Engineer: This site mixes greasy and charged chemistry: phenylalanine, leucine and isoleucine on strands, beside a helical face and loops carrying acidic and basic groups. How does a nanobody cover the hydrocarbon without stranding a charge? The target is a DUF6894 family protein from Methylobacterium planeticum.

Target sequence: MPRYYFDLYAGGRTIRDDCGTELPDLKQAGERAIGALADHAQASSPNAPFAGSVTVRDADGGKLMTADMLLRSERRQA

Starting nanobody: QVQLQESGGGLVQAGGSLRLSCAASGTTFRHLARGWYRQAPGKEREFVATITSDGSTNYADSVKGRFTISRDNAKNTVYLQMNSLKPEDTAVYYCAVALLFNSLSERNVAYWGQGTQVTVSS

In silico complex, binder last:
């Protein structure tokens, strides 16, 4: 199975994935990237925007895809 | 707001067992790795165990064969079953949520619990 590497950029933090994960194909790698990003977005405060991205790389360091997410919520005054 | 709440710590005799739980509020973190670290007095915090989002596990050599990590995404909870406890397992145990689904290092922790004391008497 191919090995994919996931770089996260969110909340002012940057993580480069040096371990990687063996997954059957890029579709499954993309689903993992989107899932991780969604978990972080859901963990955000309701009063704070979330902006983040995950880049999927192959074993040679080639960028295969980037998933981007922007979440904004606004609390209305009563 | 995310909160991690450990439970199950306490005093136990050497050779005994404890099961730690770490319940998370908010999201389930089902797409992120979860794990446990521990810190004994006067020592650096050290890795104990991790479980990836797909259920793969990894353990520190010092606990391999004695500790088992598991997760229940429906309950938003991670467990650490600790068997054959030794006095050197005495520490504050912290649960952690990783920033990624497959890597847990202290620099890559997104959220820490407050810790639960485990004391193993001889």
């Amino acid at each position: 199975m191919p090995r994919y590497y996931f770089d996260l950029y969110a909340g002012g933090r940057t993580i480069r994935d040096d371990c990687g994960t063996e997954l059957p194909d890029l579709k499954q790698a993309g689903e993992r990237a989107i899932g991780a990003l969604a978990d972080h977005a859901q963990a955000s405060s309701p009063n704070a925007p979330f902006a983040g991205s995950v880049t999927v790389r192959d074993a040679d360091g080639g960028k295969l895809m980037t998933a981007d997410m922007l979440l904004r919520s606004e609390r209305r005054q009563a | 707001q995310v909160q991690l709440q450990e439970s199950g710590g306490g005093l136990v005799q050497a050779g005994g067992s404890l099961r730690l739980s770490c319940a998370a509020s908010g999201t389930t973190f089902r797409h992120l790795a979860r794990g446990w670290y521990r810190q004994a007095p006067g020592k650096e915090r050290e890795f104990v165990a991790t479980i990836t989002s797909d259920g793969s596990t990894n353990y520190a050599d010092s606990v391999k064969g004695r500790f088992t990590i598991s997760r229940d995404n429906a309950k938003n909870t991670v467990y650490l079953q600790m068997n054959s406890l030794k006095p050197e397992d005495t520490a504050v145990y912290y649960c952690a949520v990783a920033l990624l689904f497959n890597s847990l290092s202290e620099r890559n922790v997104a959220y820490w619990g407050q810790g639960t004391q485990v004391t193993v008497s001889s």

Analyst: Every structure and every mutation's effect here is inferred from computational prediction, with nothing measured. Numbering is sequential along each chain, rather than by an antibody scheme. Mutations are always in the binder, and each variant is compared with the template, the best design so far.

Engineer: Is Y111F worth pursuing for binding?

Analyst: Not for binding; the prediction is about unchanged. Either ring at this CDR3 position rests against the target's helical A43, so the hydroxyl seems dispensable. The starting design remains the template.

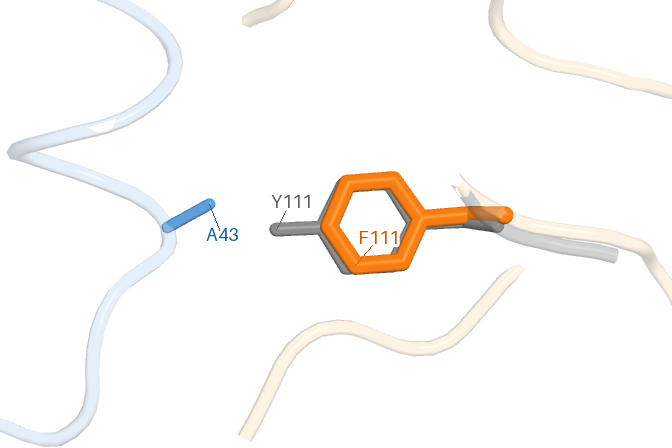
Y111F beside target A43, with the old side chain gray, the new one orange and target residues blue. Throughout, dashed lines are the polar contacts of just the one model drawn; only those that persist from model to model count as bonds in the text.

Engineer: Is binding preserved in D54I/S103W?

Analyst: Yes, essentially preserved in the prediction. In CDR2, I54 still touches target R32 but gives up the salt bridge. In CDR3, W103 gains packing on target I15, D17 and C19 and a hydrogen bond to D17. The loss and gain may cancel, and neither mutation is kept.

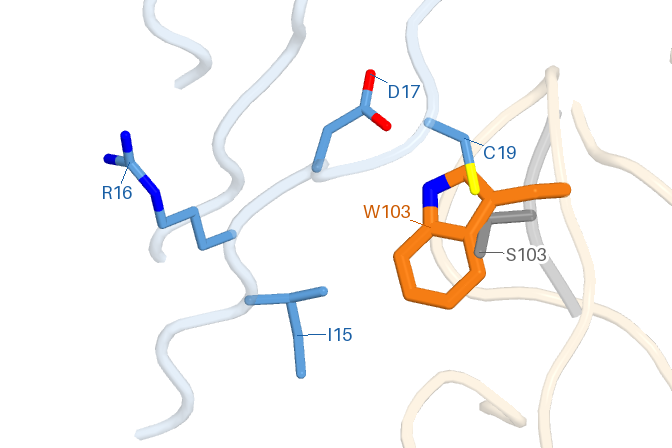
S103W with target I15, R16, D17 and C19.

Engineer: Say we engineered L100I/N108Q into CDR3. Gain, loss, or no real change?

Analyst: A predicted loss. I100 keeps target F6 but trades I15 for A36 and V54, while the longer Q108 adds a hydrogen bond to the backbone of target R16. Binder D54 also stops packing on target R32. New contacts evidently need not mean a better fit, though neither mutation can be blamed alone.

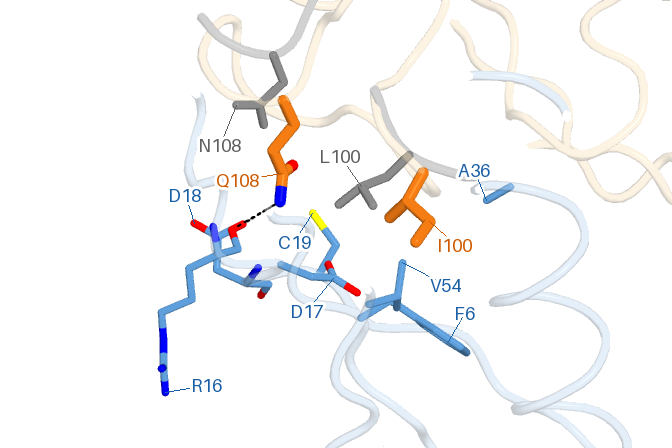
L100I/N108Q with target residues including F6, R16, A36 and V54.

Engineer: Does T28I/H31T/L99E reduce binding?

Analyst: No, it increases predicted binding, and this becomes the template. E99 in CDR3 forms a salt bridge with target R13, while retaining leucine's contact with I15 and backbone hydrogen bond to H40. In CDR1, the smaller T31 gives up histidine's side-chain hydrogen bonds but fits against target G35 and A36, and I28 only grazes the helix. The charge pair is a plausible contributor, but the credit is shared.

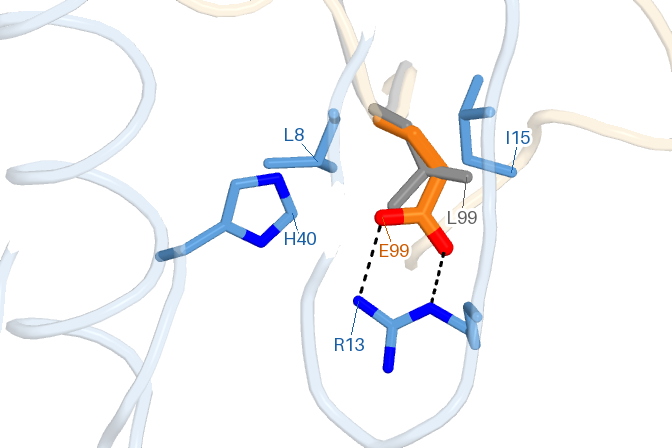
L99E with target L8, R13, I15 and H40.

Engineer: Is L32N an improvement over that template?

Analyst: No, it's a large predicted step backward, with no reliable binding pose. Binder L32 in CDR1 lies against A36, D39 and H40 on the target helix, and its backbone hydrogen-bonds to D39. A polar amide probably cannot replace that hydrocarbon packing.

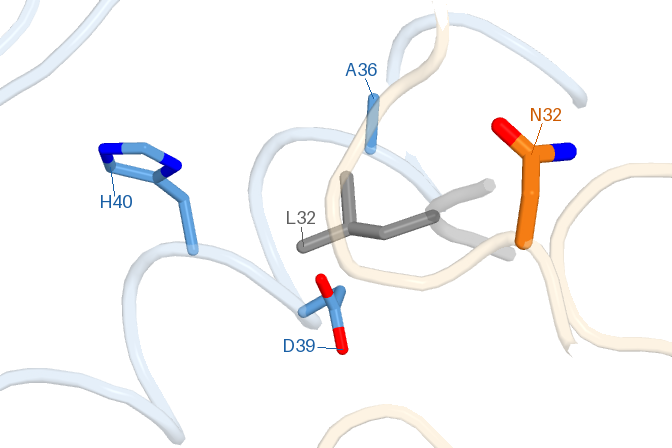
L32N with target A36, D39 and H40.

Engineer: Is L32I/Y111W an improvement or a regression?

Analyst: A severe predicted regression, again without a trustworthy pose. Isoleucine stays hydrophobic but branches nearer the backbone, which may spoil the fit on the target helix. The larger ring where Y111 meets target A43 could also be responsible.

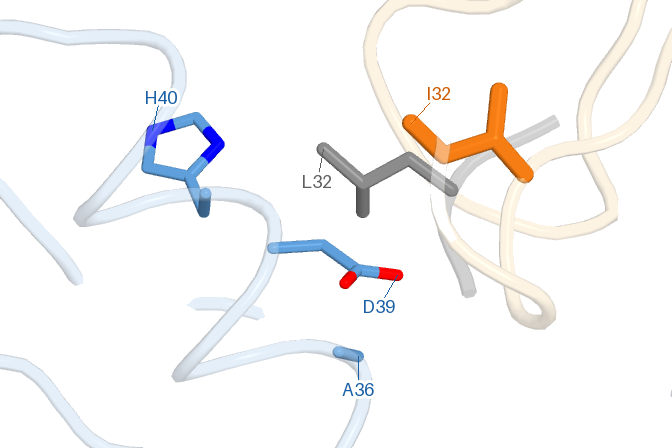
L32I with target A36, D39 and H40.

Engineer: Is D54S worth pursuing?

Analyst: No, it is predicted to bind far worse and finds no convincing pose. Binder D54 only brushes target R32 in this template, so the contacts don't explain so large a drop. Charge might matter, although isoleucine was tolerated alongside S103W in the starting design.

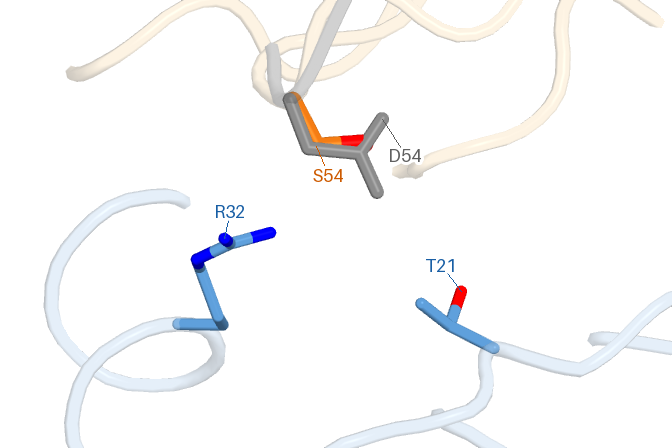
D54S overlaid on the template's pose, with target T21 and R32.

Engineer: Is binding preserved with R30M?

Analyst: No, predicted binding is sharply reduced. In CDR1, methionine keeps the backbone hydrogen bond to target D39 but loses arginine's hydrogen bond to Q42, while binder F29 picks up target A43. Those small shifts don't account well for the size of the effect.

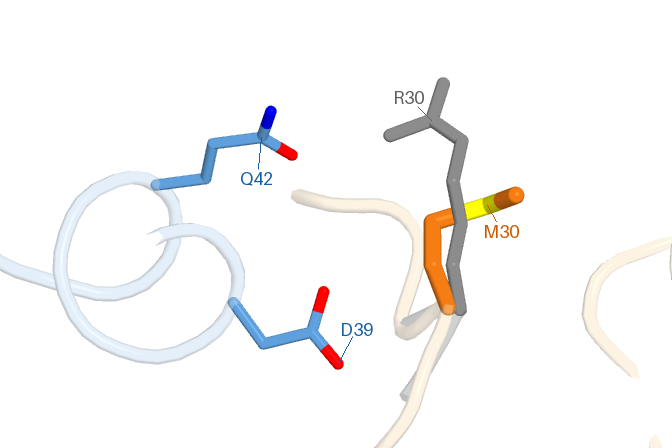
R30M with target D39 and Q42.

Engineer: Say we engineered E99D/L100F/F101Y. Gain, loss, or no real change?

Analyst: A large predicted loss, leaving the pose uncertain. In the template, E99 pairs with target R13, L100 covers I15 and D17, and F101 contacts F6, T21 and R32. Shortening the acid may weaken the salt bridge, and enlarging its neighbors may crowd CDR3, but these effects can't be separated.

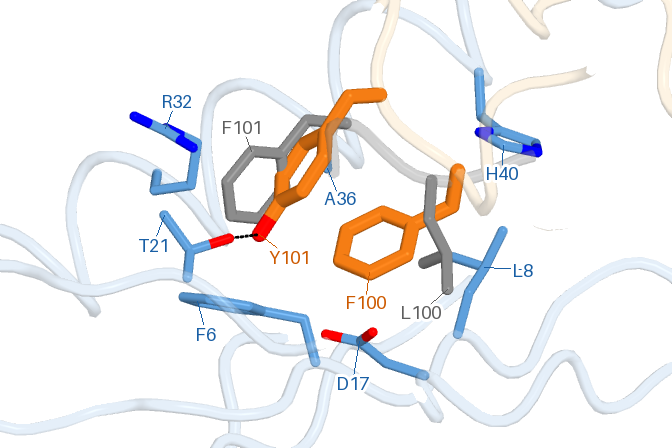
L100F/F101Y with target residues including F6, D17, T21 and R32.

Engineer: Does I28L/F29L reduce binding?

Analyst: Yes, the prediction is reduced. L28 still just skims the target helix, and L29 contacts target D39 as the ring did. The hydrogen bond to target Q42 passes from binder R30 to T27, hinting that CDR1 settles differently, but no clear cause emerges.

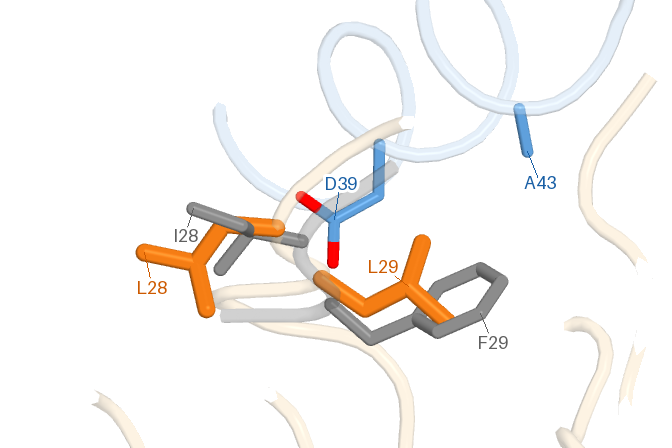
I28L/F29L with target D39 and A43.

Engineer: Is T27I/E99W an improvement over the template?

Analyst: No, it's a predicted step backward. W99 spreads over target L8, R13, I15 and H40 but sacrifices the salt bridge. In CDR1, residue 27 moves from target A43 to Q42, and binder L32 loses its backbone hydrogen bond to D39. Broader packing apparently doesn't repay these changes.

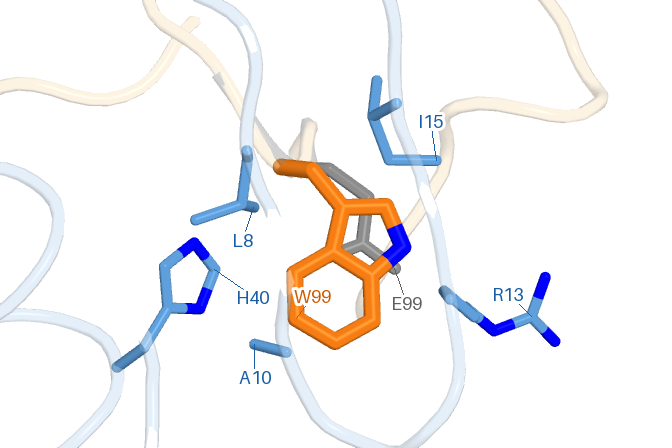
E99W with target L8, A10, R13, I15 and H40.

Engineer: Is D54N/N102Y an improvement or a regression?

Analyst: A major predicted regression, with no dependable pose. Binder N102 hydrogen-bonds to D17 and T21 in a target loop, where tyrosine may be too bulky. But the variant also removes the charge near target R32, and D54S alone was already damaging.

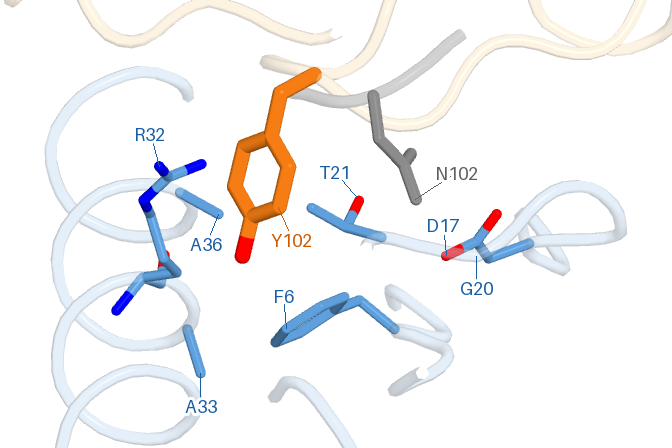
N102Y with target residues including F6, D17, G20 and T21.

Engineer: Is F29T/L32F worth pursuing?

Analyst: No, it is expected to bind far worse, and its placement is unresolved. Threonine removes the ring lying against target D39, while phenylalanine may overfill leucine's space by target A36 and H40. Either could upset CDR1.

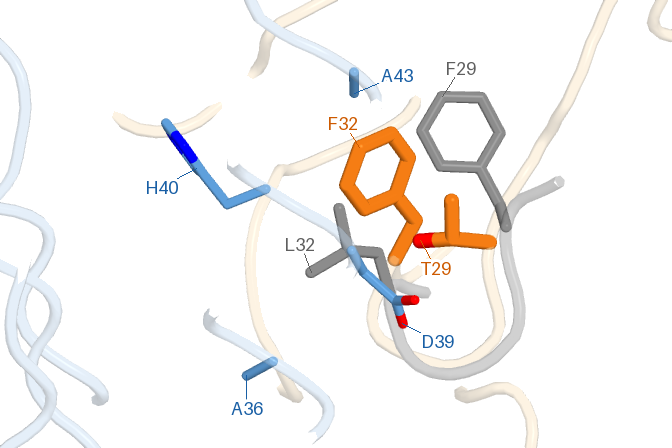
F29T/L32F with target A36, D39, H40 and A43.

Engineer: Is binding preserved with L100F/Y111F?

Analyst: No, the prediction drops steeply and gives no credible pose. Y111F was neutral in the starting design, so suspicion falls on L100F. A rigid ring may not fit where leucine meets target I15 and D17.

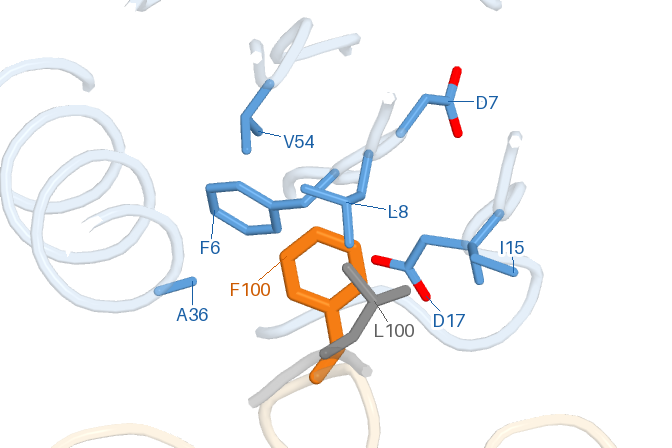
L100F with target residues including F6, I15, D17 and A36.

Engineer: Say we engineered I28F/R107Y/Y111K. Gain, loss, or no real change?

Analyst: A heavy predicted loss, without a settled pose. Binder I28 hardly reaches the target helix, R107 hardly reaches target I15, and Y111 rests on target A43. Swapping that ring for a charge might hurt, but these light contacts don't identify a cause.

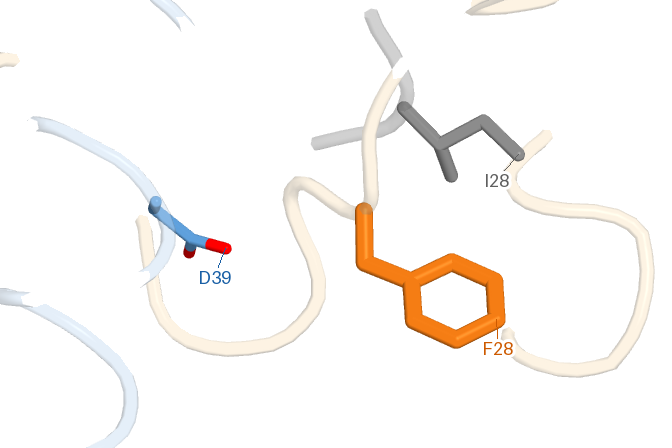
I28F beside target D39.

Engineer: Does R30T reduce binding?

Analyst: No, it increases predicted binding and joins the template. Threonine keeps the backbone hydrogen bond to target D39 and drops the one to Q42. Methionine did the same, so the Q42 bond can't explain their opposite outcomes. A short, branched, polar side chain may support this stretch of CDR1 better.

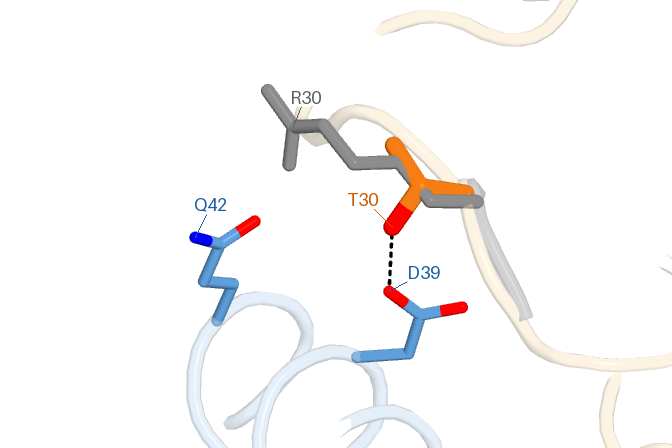
R30T with target D39 and Q42.

Engineer: Is F101P/N102S an improvement over that template?

Analyst: Yes, a predicted improvement, and both mutations are kept. P101 still contacts target F6 and R32, exchanging T21 for A36. S102 retains the hydrogen bond to target D17, loses that to T21, and nestles against F6, G20 and T21. Binder T31 now also reaches target R32. Smaller side chains may let CDR3 sit closer, and proline may stiffen it, though neither mutation is tested alone.

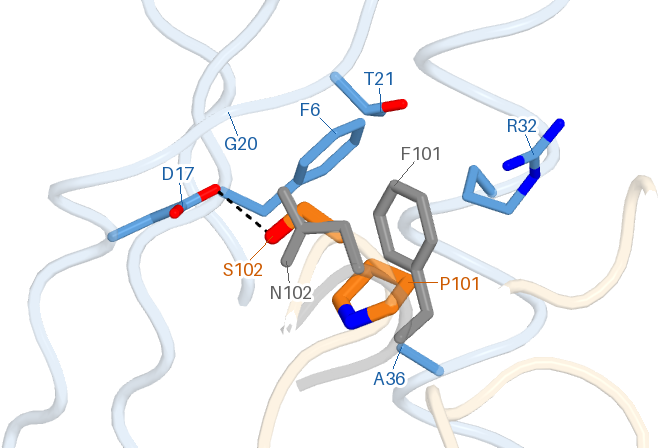
F101P/N102S with target F6, D17, G20, T21, R32 and A36.

Engineer: Is L32N/L100E an improvement or a regression?

Analyst: A large predicted regression, with no reliable pose. L32N was already damaging alone, so this says little about L100E, although an acid near target D17 could be repelled. The template stands.

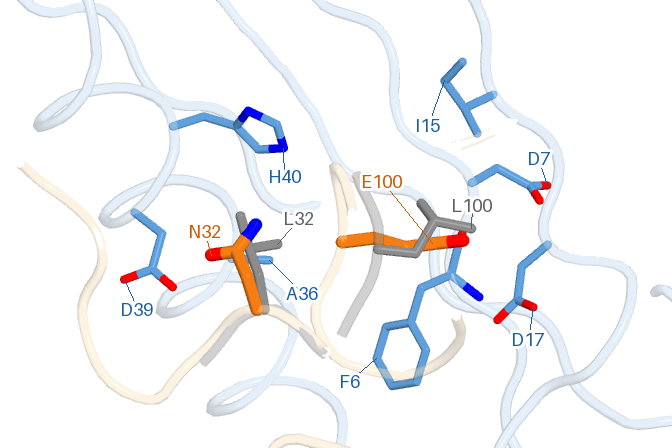
L32N/L100E overlaid on the template's pose, with target residues including I15, D17, D39 and H40.

Engineer: Which design comes out best, and what does this target want?

Analyst: The best is T28I/R30T/H31T/L99E/F101P/N102S, with a confidently modelled interface and far better predicted binding than the start.

Final sequence: QVQLQESGGGLVQAGGSLRLSCAASGTIFTTLARGWYRQAPGKEREFVATITSDGSTNYADSVKGRFTISRDNAKNTVYLQMNSLKPEDTAVYYCAVAELPSSLSERNVAYWGQGTQVTVSS

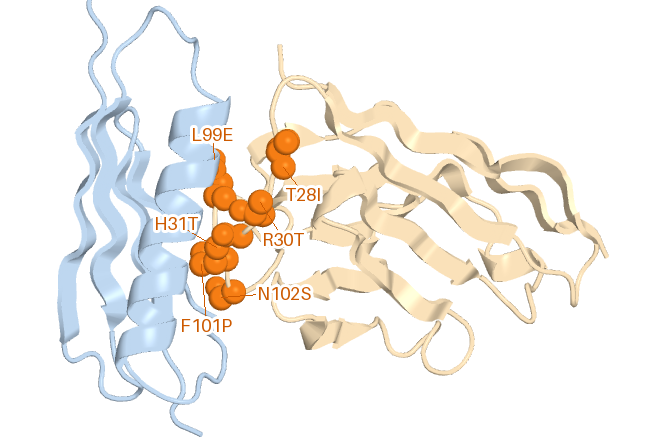
The final complex, with the target pale blue, the binder pale orange and side chains that differ from the start as orange spheres.

Analyst: Against the target helix, the predictions favor compact threonines at binder positions 30 and 31 and leucine at 32, with all three backbones hydrogen-bonding to target D39. In the final model, T30 adds a side-chain bond to D39, binder F29 lies against it, and binder D54 forms a salt bridge with target R32.

In CDR3, they favor glutamate at 99 for target R13, leucine at 100 over target I15, and the small proline and serine pair at 101 and 102 against target F6 and the loop around D17. Several of these preferences rest on combined mutations.

They argue most directly against asparagine at binder position 32, methionine at 30 and serine at 54. Every variant replacing binder L32 or L100 fares worse, as does each that puts a larger side chain at 99 to 102. Overall, the predictions favor close fit and paired charges over added bulk.